Target, HNH nuclease domain-containing protein: MPNYHVTEDGRVFRKNGVELTQWKSNTGYMKVRFYGRKNRDMYVHRLVAEKYVPNPNNLPIVKHKDDNKLNNHASNLEWGTHSENVKEGYENGCYKFCKRSYAVKATHKVTKEVIVAKSIRELSNVLRYNRKTISSILKGVKEHNNFEHDFEYI

Starting minibinder: SLYLQREAVRLAEEVLYRLEGEEFRPTDIRVIPLEEYIWRVFYRSNGRIFIVDAIFRNGSWIFIIREA

Co-folded model of the target and the binder:
Amino acid sequence: MPNYHVTEDGRVFRKNGVELTQWKSNTGYMKVRFYGRKNRDMYVHRLVAEKYVPNPNNLPIVKHKDDNKLNNHASNLEWGTHSENVKEGYENGCYKFCKRSYAVKATHKVTKEVIVAKSIRELSNVLRYNRKTISSILKGVKEHNNFEHDFEYI
Amino acid sequence: SLYLQREAVRLAEEVLYRLEGEEFRPTDIRVIPLEEYIWRVFYRSNGRIFIVDAIFRNGSWIFIIREA
Repeated sequence: MPNYHVTEDGRVFRKNGVELTQWKSNTGYMKVRFYGRKNRDMYVHRLVAEKYVPNPNNLPIVKHKDDNKLNNHASNLEWGTHSENVKEGYENGCYKFCKRSYAVKATHKVTKEVIVAKSIRELSNVLRYNRKTISSILKGVKEHNNFEHDFEYI
Repeated sequence: SLYLQREAVRLAEEVLYRLEGEEFRPTDIRVIPLEEYIWRVFYRSNGRIFIVDAIFRNGSWIFIIREA
């Protein structure tokens, strides 16, 4: 973009030297708005990486080495693939916190299809099974599971 | 929206990782919007194909997972 400049430390300027305001997206990434005939919202980490981080293999995704989406210095950025982002999140503990958000699964006894939800209530609503009965099965209170699914905490 | 689609893919990968463990190593990922709040995500991992329907409703996600 000929009217904008980005620095190694992740600051974005208009050609006239005025620094653009950045905001945090709903996914936690920093964004700026380029103004013109049509306004365009741009990811700061991608602007920095495209200018300062070599990408000889044309990888599609820019990753934060320290998993801090606010740290857009070029030294904290690397090119990668979608799978590496998920793996790094697990290794750095980011997904450990998210792991607690989805706590129950139902496995179909015949097809082995799995349904994952945050709560027994959500499973009950989706499957149209009685919520109290699901809870009793999970707690081991009910001896017979007559549903087409098995239930498990995860 | 693109925000919810990105979340669908990210959370579905997390769920699969939790279910399959560290052997889950997706090499190819494809997402198809099915409805306004429903996405189908395909993951190839170690010669296996996982299909996840991610449904956003009532402020939370439901994931329906099967292996092709």

All structures and outcomes below were computed, and none has been tested experimentally.

## Trial 1: R10I/L19F

In the binder's first helix, R10 grazed target Y95 and C98, and L19 packed against target K105. R10I/L19F was predicted to weaken binding. I10 rested on Y95 and F19 additionally reached target V116 and I154, but binder W61 lost its hold on target Y102, and binder I65 its packing on V116. The larger ring may have crowded these contacts, although neither mutation was tested alone.

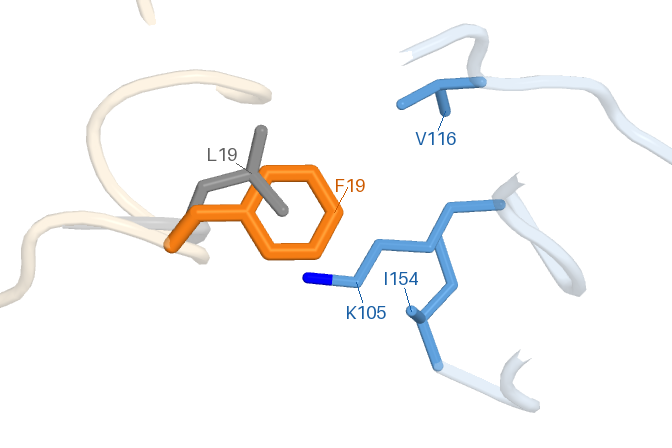
L19F beside target K105, V116 and I154, with the old side chain gray, the new one orange and target residues blue. Throughout, dashed lines are the polar contacts of just the one model drawn; only those that persist from model to model count as bonds in the text.

## Trial 2: Y17I/R18Q

On the same helix, Y17 lay against target Y90, while R18 hydrogen-bonded to the backbone of target C98, K99 and Y102. With Y17I/R18Q, the modelled interaction got weaker. The binder shifted, I17 made no stable contact, and Q18 packed on target I154. Shorter, neutral glutamine probably could not reproduce arginine's hydrogen bonds, though Y17I may also have contributed.

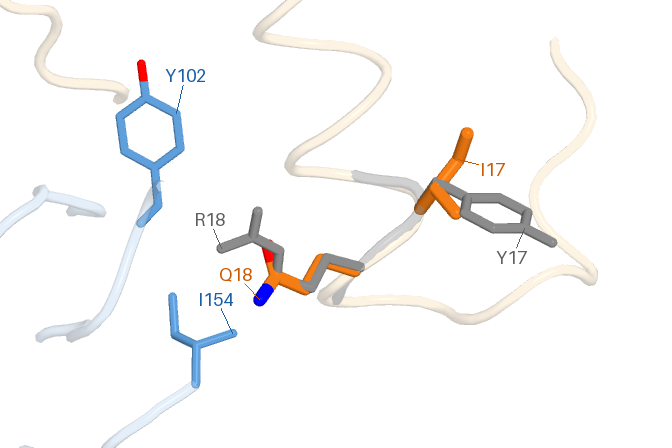
Y17I/R18Q with target Y102 and I154.

## Trial 3: V15P

V15P replaced a helical valine that packed against target V116. The variant was far less likely to bind, by the model, and could not be placed reliably. Proline lacks a backbone amide hydrogen and probably distorted the helix.

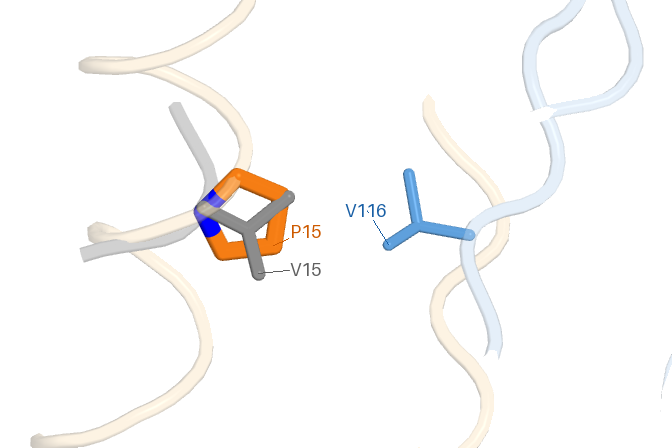
V15P laid onto the parent's pose, near target V116.

## Trial 4: Y17V/R25Q

Y17V/R25Q changed the tyrosine touching target Y90 and a first-strand arginine with no lasting contact. Predicted binding was about the same. The pose moved and neither new residue engaged the target, suggesting that the Y90 contact was dispensable.

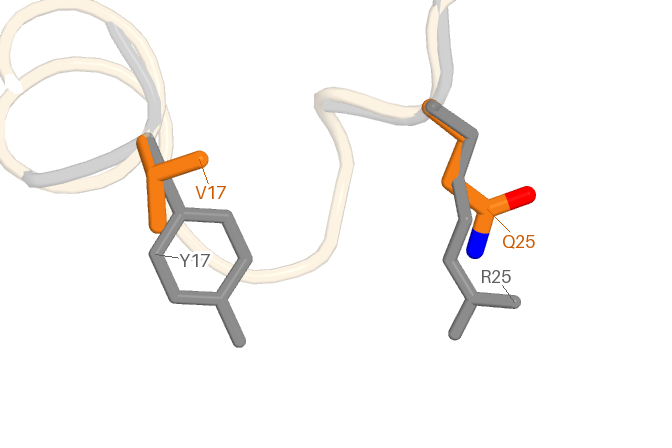
Close-up of Y17V/R25Q.

## Trial 5: P26L

P26, in the binder's first strand, sat against target S83. P26L was computed to be neutral. The binder shifted and leucine found no consistent partner, so this contact apparently mattered little.

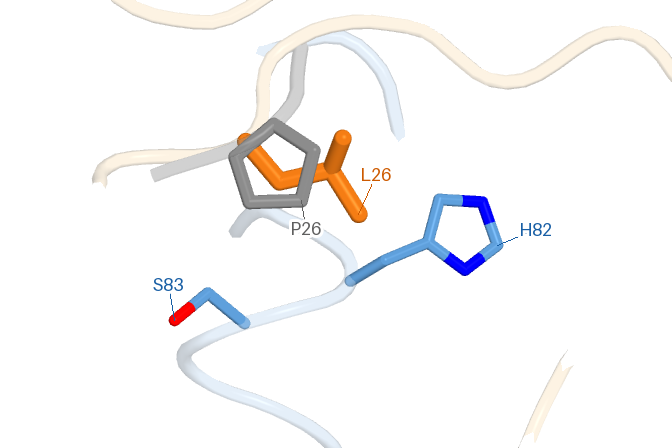
P26L near target H82 and S83.

## Trial 6: F63L/R66Y

In the binder's fourth strand, F63 packed on target Y102 and paired its backbone with target V116, while R66 brushed target E113. F63L/R66Y underperformed badly in silico. No dependable pose emerged. Losing the aromatic ring, the positive charge near E113, or both could have been responsible.

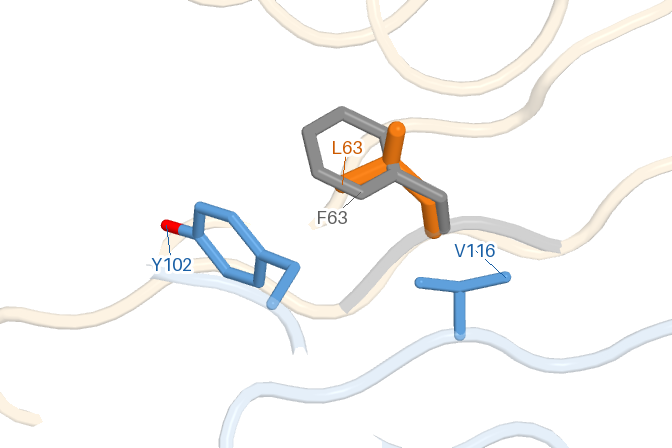
F63L laid onto the parent's pose, near target Y102 and V116.

## Trial 7: I64T

I64, also in the fourth strand, packed against target E113 and I115. I64T was computed to be unfavorable. Threonine only skimmed target E113, V114 and I115, and binder W61 lost its backbone hydrogen bond to target Y102. The smaller, polar side chain likely covered the target strand less well.

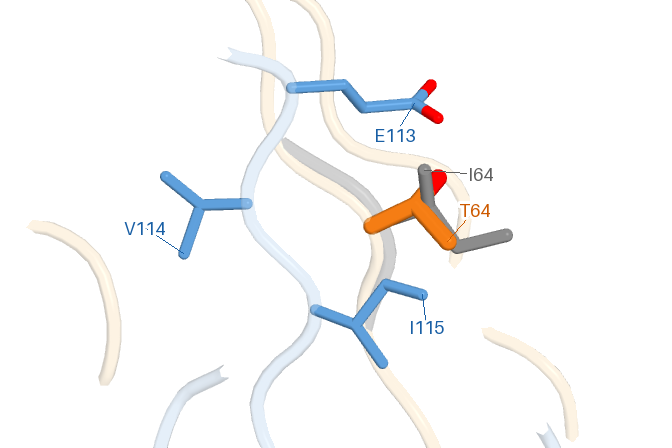
I64T with target E113, V114 and I115.

## Trial 8: Y3F/V15N

Y3F/V15N altered two first-helix residues: Y3, without a stable contact, and V15, which touched target V116. The pair was predicted to weaken binding. F3 remained unengaged, N15 grazed target Y102 and V116, and in the shifted pose binder I65 stopped packing on target V114 and V116. Asparagine plausibly suited this nonpolar patch poorly, but its effect was not isolated.

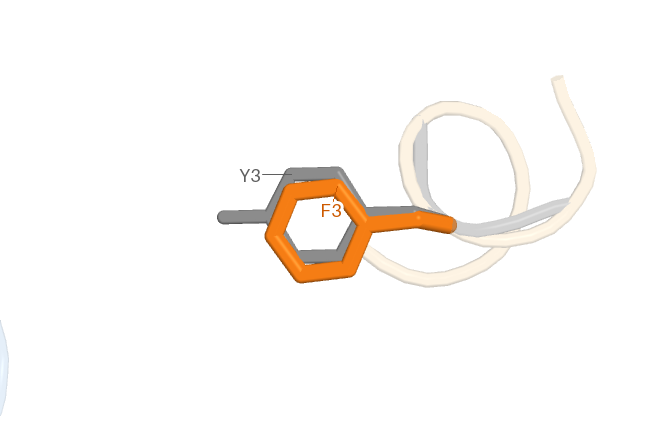
Close-up of Y3F.

## Trial 9: R10G/L19F

R10G/L19F changed the helical residues that brushed target Y95 and C98 (R10) and packed on target K105 (L19). The modelled interaction weakened. G10 made only glancing contacts, and F19 again added target V116 and I154. The binder moved, losing its W61 hydrogen bond to target Y102 and its I65 packing on target V114. Crowding by phenylalanine would fit both L19F trials, but so would the loss of R10.

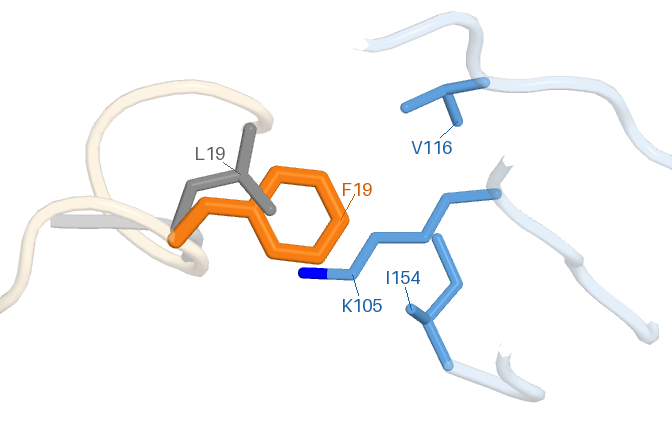
L19F with target K105, V116 and I154.

## Trial 10: E13K

E13K reversed the charge of a helical residue lying against target V86. Binding was essentially unchanged in the model. The pose shifted and lysine held no stable contact, suggesting that this charge was unimportant.

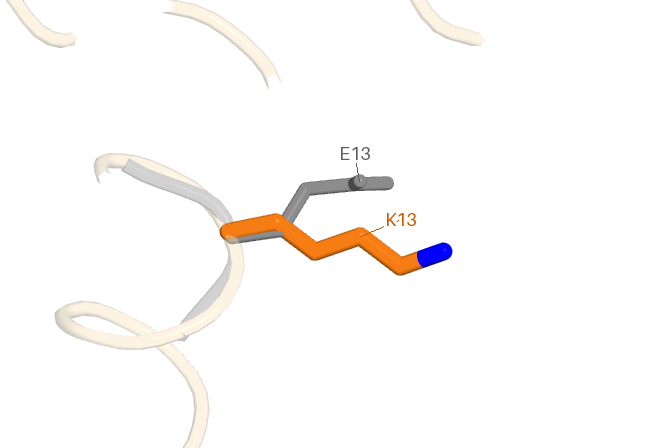
Close-up of E13K.

## Trial 11: S60Q

S60, in the fourth strand, packed against target K118. S60Q underperformed the parent in silico. Glutamine touched target K118 and E122 only lightly, the binder moved, and neighboring W61 lost its hydrogen bond to target Y102. The longer side chain may have fitted poorly here.

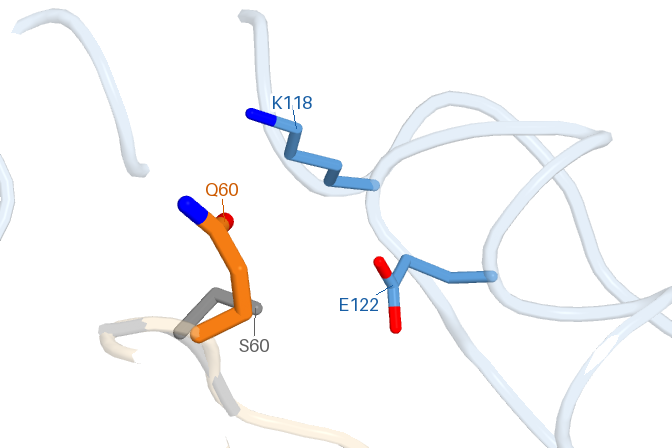
S60Q with target K118 and E122.

## Trial 12: E13D

E13D shortened the helical glutamate touching target V86 while keeping its charge. The change was computed to be neutral. Aspartate merely brushed target H82 and V86, consistent with a peripheral position.

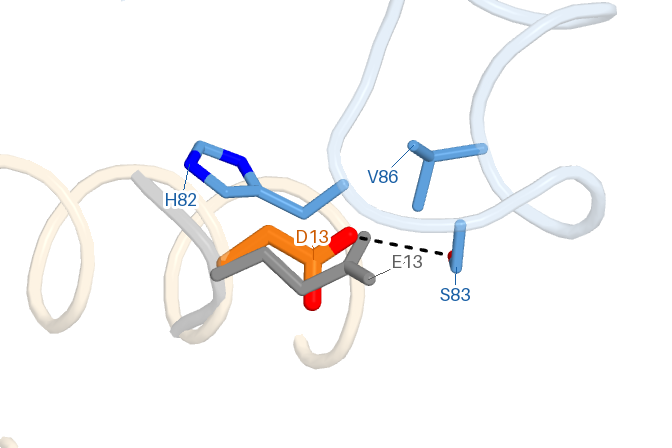
E13D with target H82, S83 and V86.

## Trial 13: P26M

P26M placed a flexible side chain where the first-strand proline met target S83. The variant performed like the parent in silico. Methionine made no lasting contact. As the pose shifted, binder L19 gained target I154, while binder E13 and S60 left target V86 and K118, changes that may have balanced out.

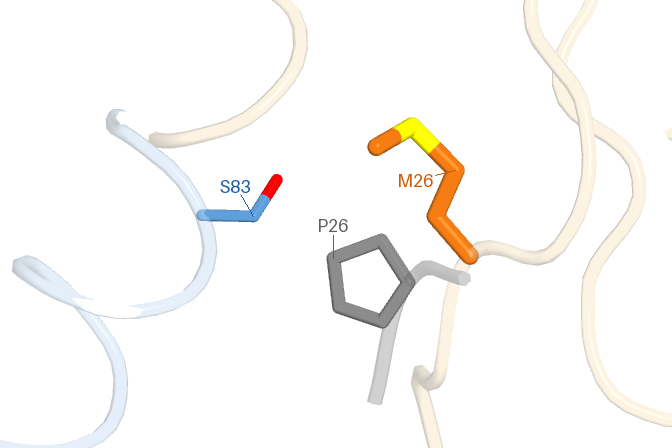
P26M near target S83.

## Trial 14: V31R

V31, in the binder's first strand, had no stable target contact. V31R was predicted to strengthen binding and became the parent. Arginine made no stable contact either, but the binder repositioned. R18 gained a backbone hydrogen bond with target H82, L19 packed on target I154 and F63 on target V116, while E13 left target V86. The benefit was presumably indirect.

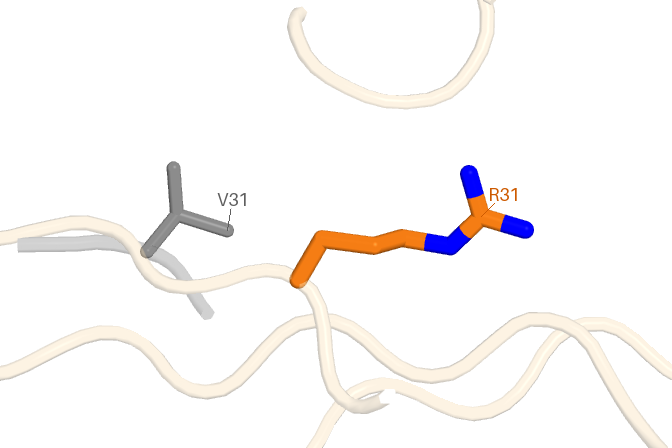
Close-up of V31R.

## Trial 15: E23M/F63N

In the new parent, loop residue E23 packed on target Y43, and F63 on target Y102 and V116. E23M/F63N was computed to be strongly unfavorable. M23 lost contact, while N63 kept the backbone pairing with V116 and both packed on and hydrogen-bonded to Y102. The pose shifted, breaking the hydrogen bonds from binder R18 to target H82 and binder W61 to Y102. Polar contacts may not have compensated for the ring, though E23M could share responsibility.

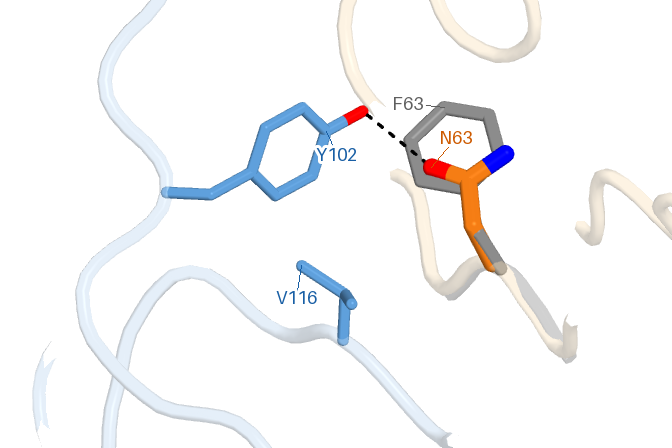
F63N with target Y102 and V116.

## Trial 16: R18V/I65F

Helical R18 touched target H82 and R100 and hydrogen-bonded to the backbone of target S101 and Y102. Fourth-strand I65 paired with and packed on target V114. R18V/I65F was much less likely to bind, by the model, and yielded no trustworthy pose. Valine cannot form side-chain hydrogen bonds, and phenylalanine may have been too bulky; the two effects were not separated.

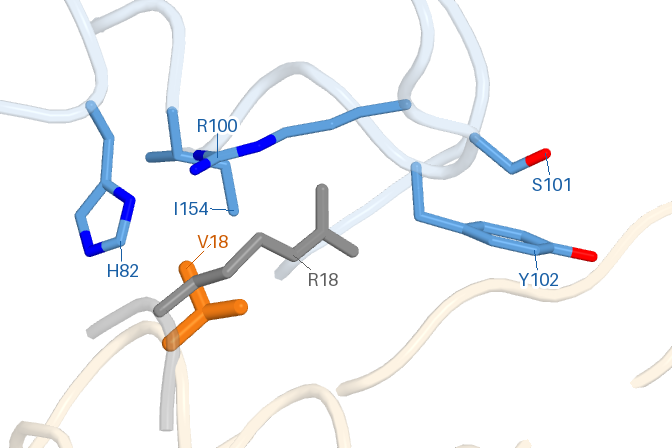
R18V laid onto the parent's pose, near target H82, R100, S101, Y102 and I154.

## Trial 17: D28E/R48K

D28E/R48K conserved the charges of two residues in the binder's first and third strands, neither in stable contact with the target. The modelled interaction got stronger, and both mutations were kept. Neither new residue engaged the target, while binder R18 gained packing on target I154 and F63 lost it on target V116. These contacts did not explain the gain.

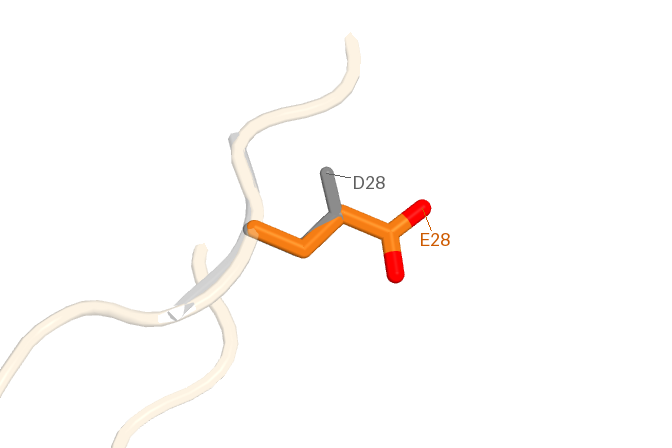
Close-up of D28E.

## Final design

The best design carried D28E/V31R/R48K and far outperformed the starting binder in silico, with a confidently modelled interface.

Final sequence: SLYLQREAVRLAEEVLYRLEGEEFRPTEIRRIPLEEYIWRVFYRSNGKIFIVDAIFRNGSWIFIIREA

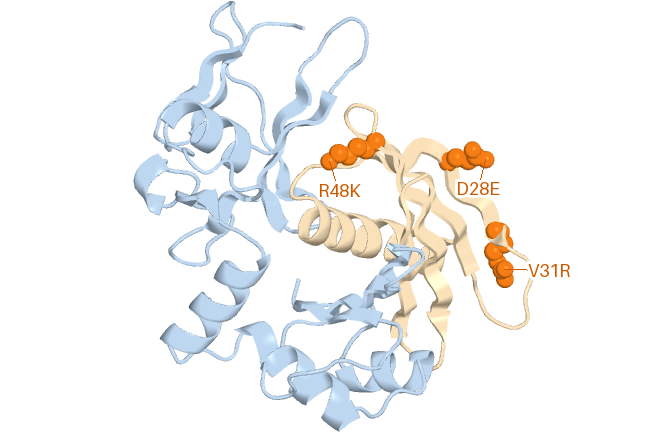
The final complex, with the target pale blue, the binder pale orange and the mutated side chains as orange spheres.

## What the predictions favored

The predictions favored a binder whose fourth strand paired with the target's, F63 with target V116 and I65 with target V114. Along this strand they preferred small S60 near target K118 and hydrophobic I64 near target E113. Aromatic W61 and F63 lay against target Y102, I62 met target V126, and R66 formed a salt bridge with E113.

On the first helix, they favored small, nonpolar V15 against target V116, a long hydrogen-bond donor at R18 for the target S101 and Y102 backbone, and aliphatic L19 against target K105, V114 and I154. Support for R18, L19, F63, I65 and R66 came from contacts and paired mutations only, and W61 and I62 were never varied.

The model argued against proline at binder position 15, glutamine at 60 and threonine at 64, and less conclusively against polar residues at 15 and 63 or aromatic ones at 19 and 65. Positions 13 and 26 tolerated the substitutions tried, as did 17 and 25 when changed together before V31R. The predicted gains came from strand positions without stable target contacts, favoring a design that preserved the interface residues and varied the scaffold around them.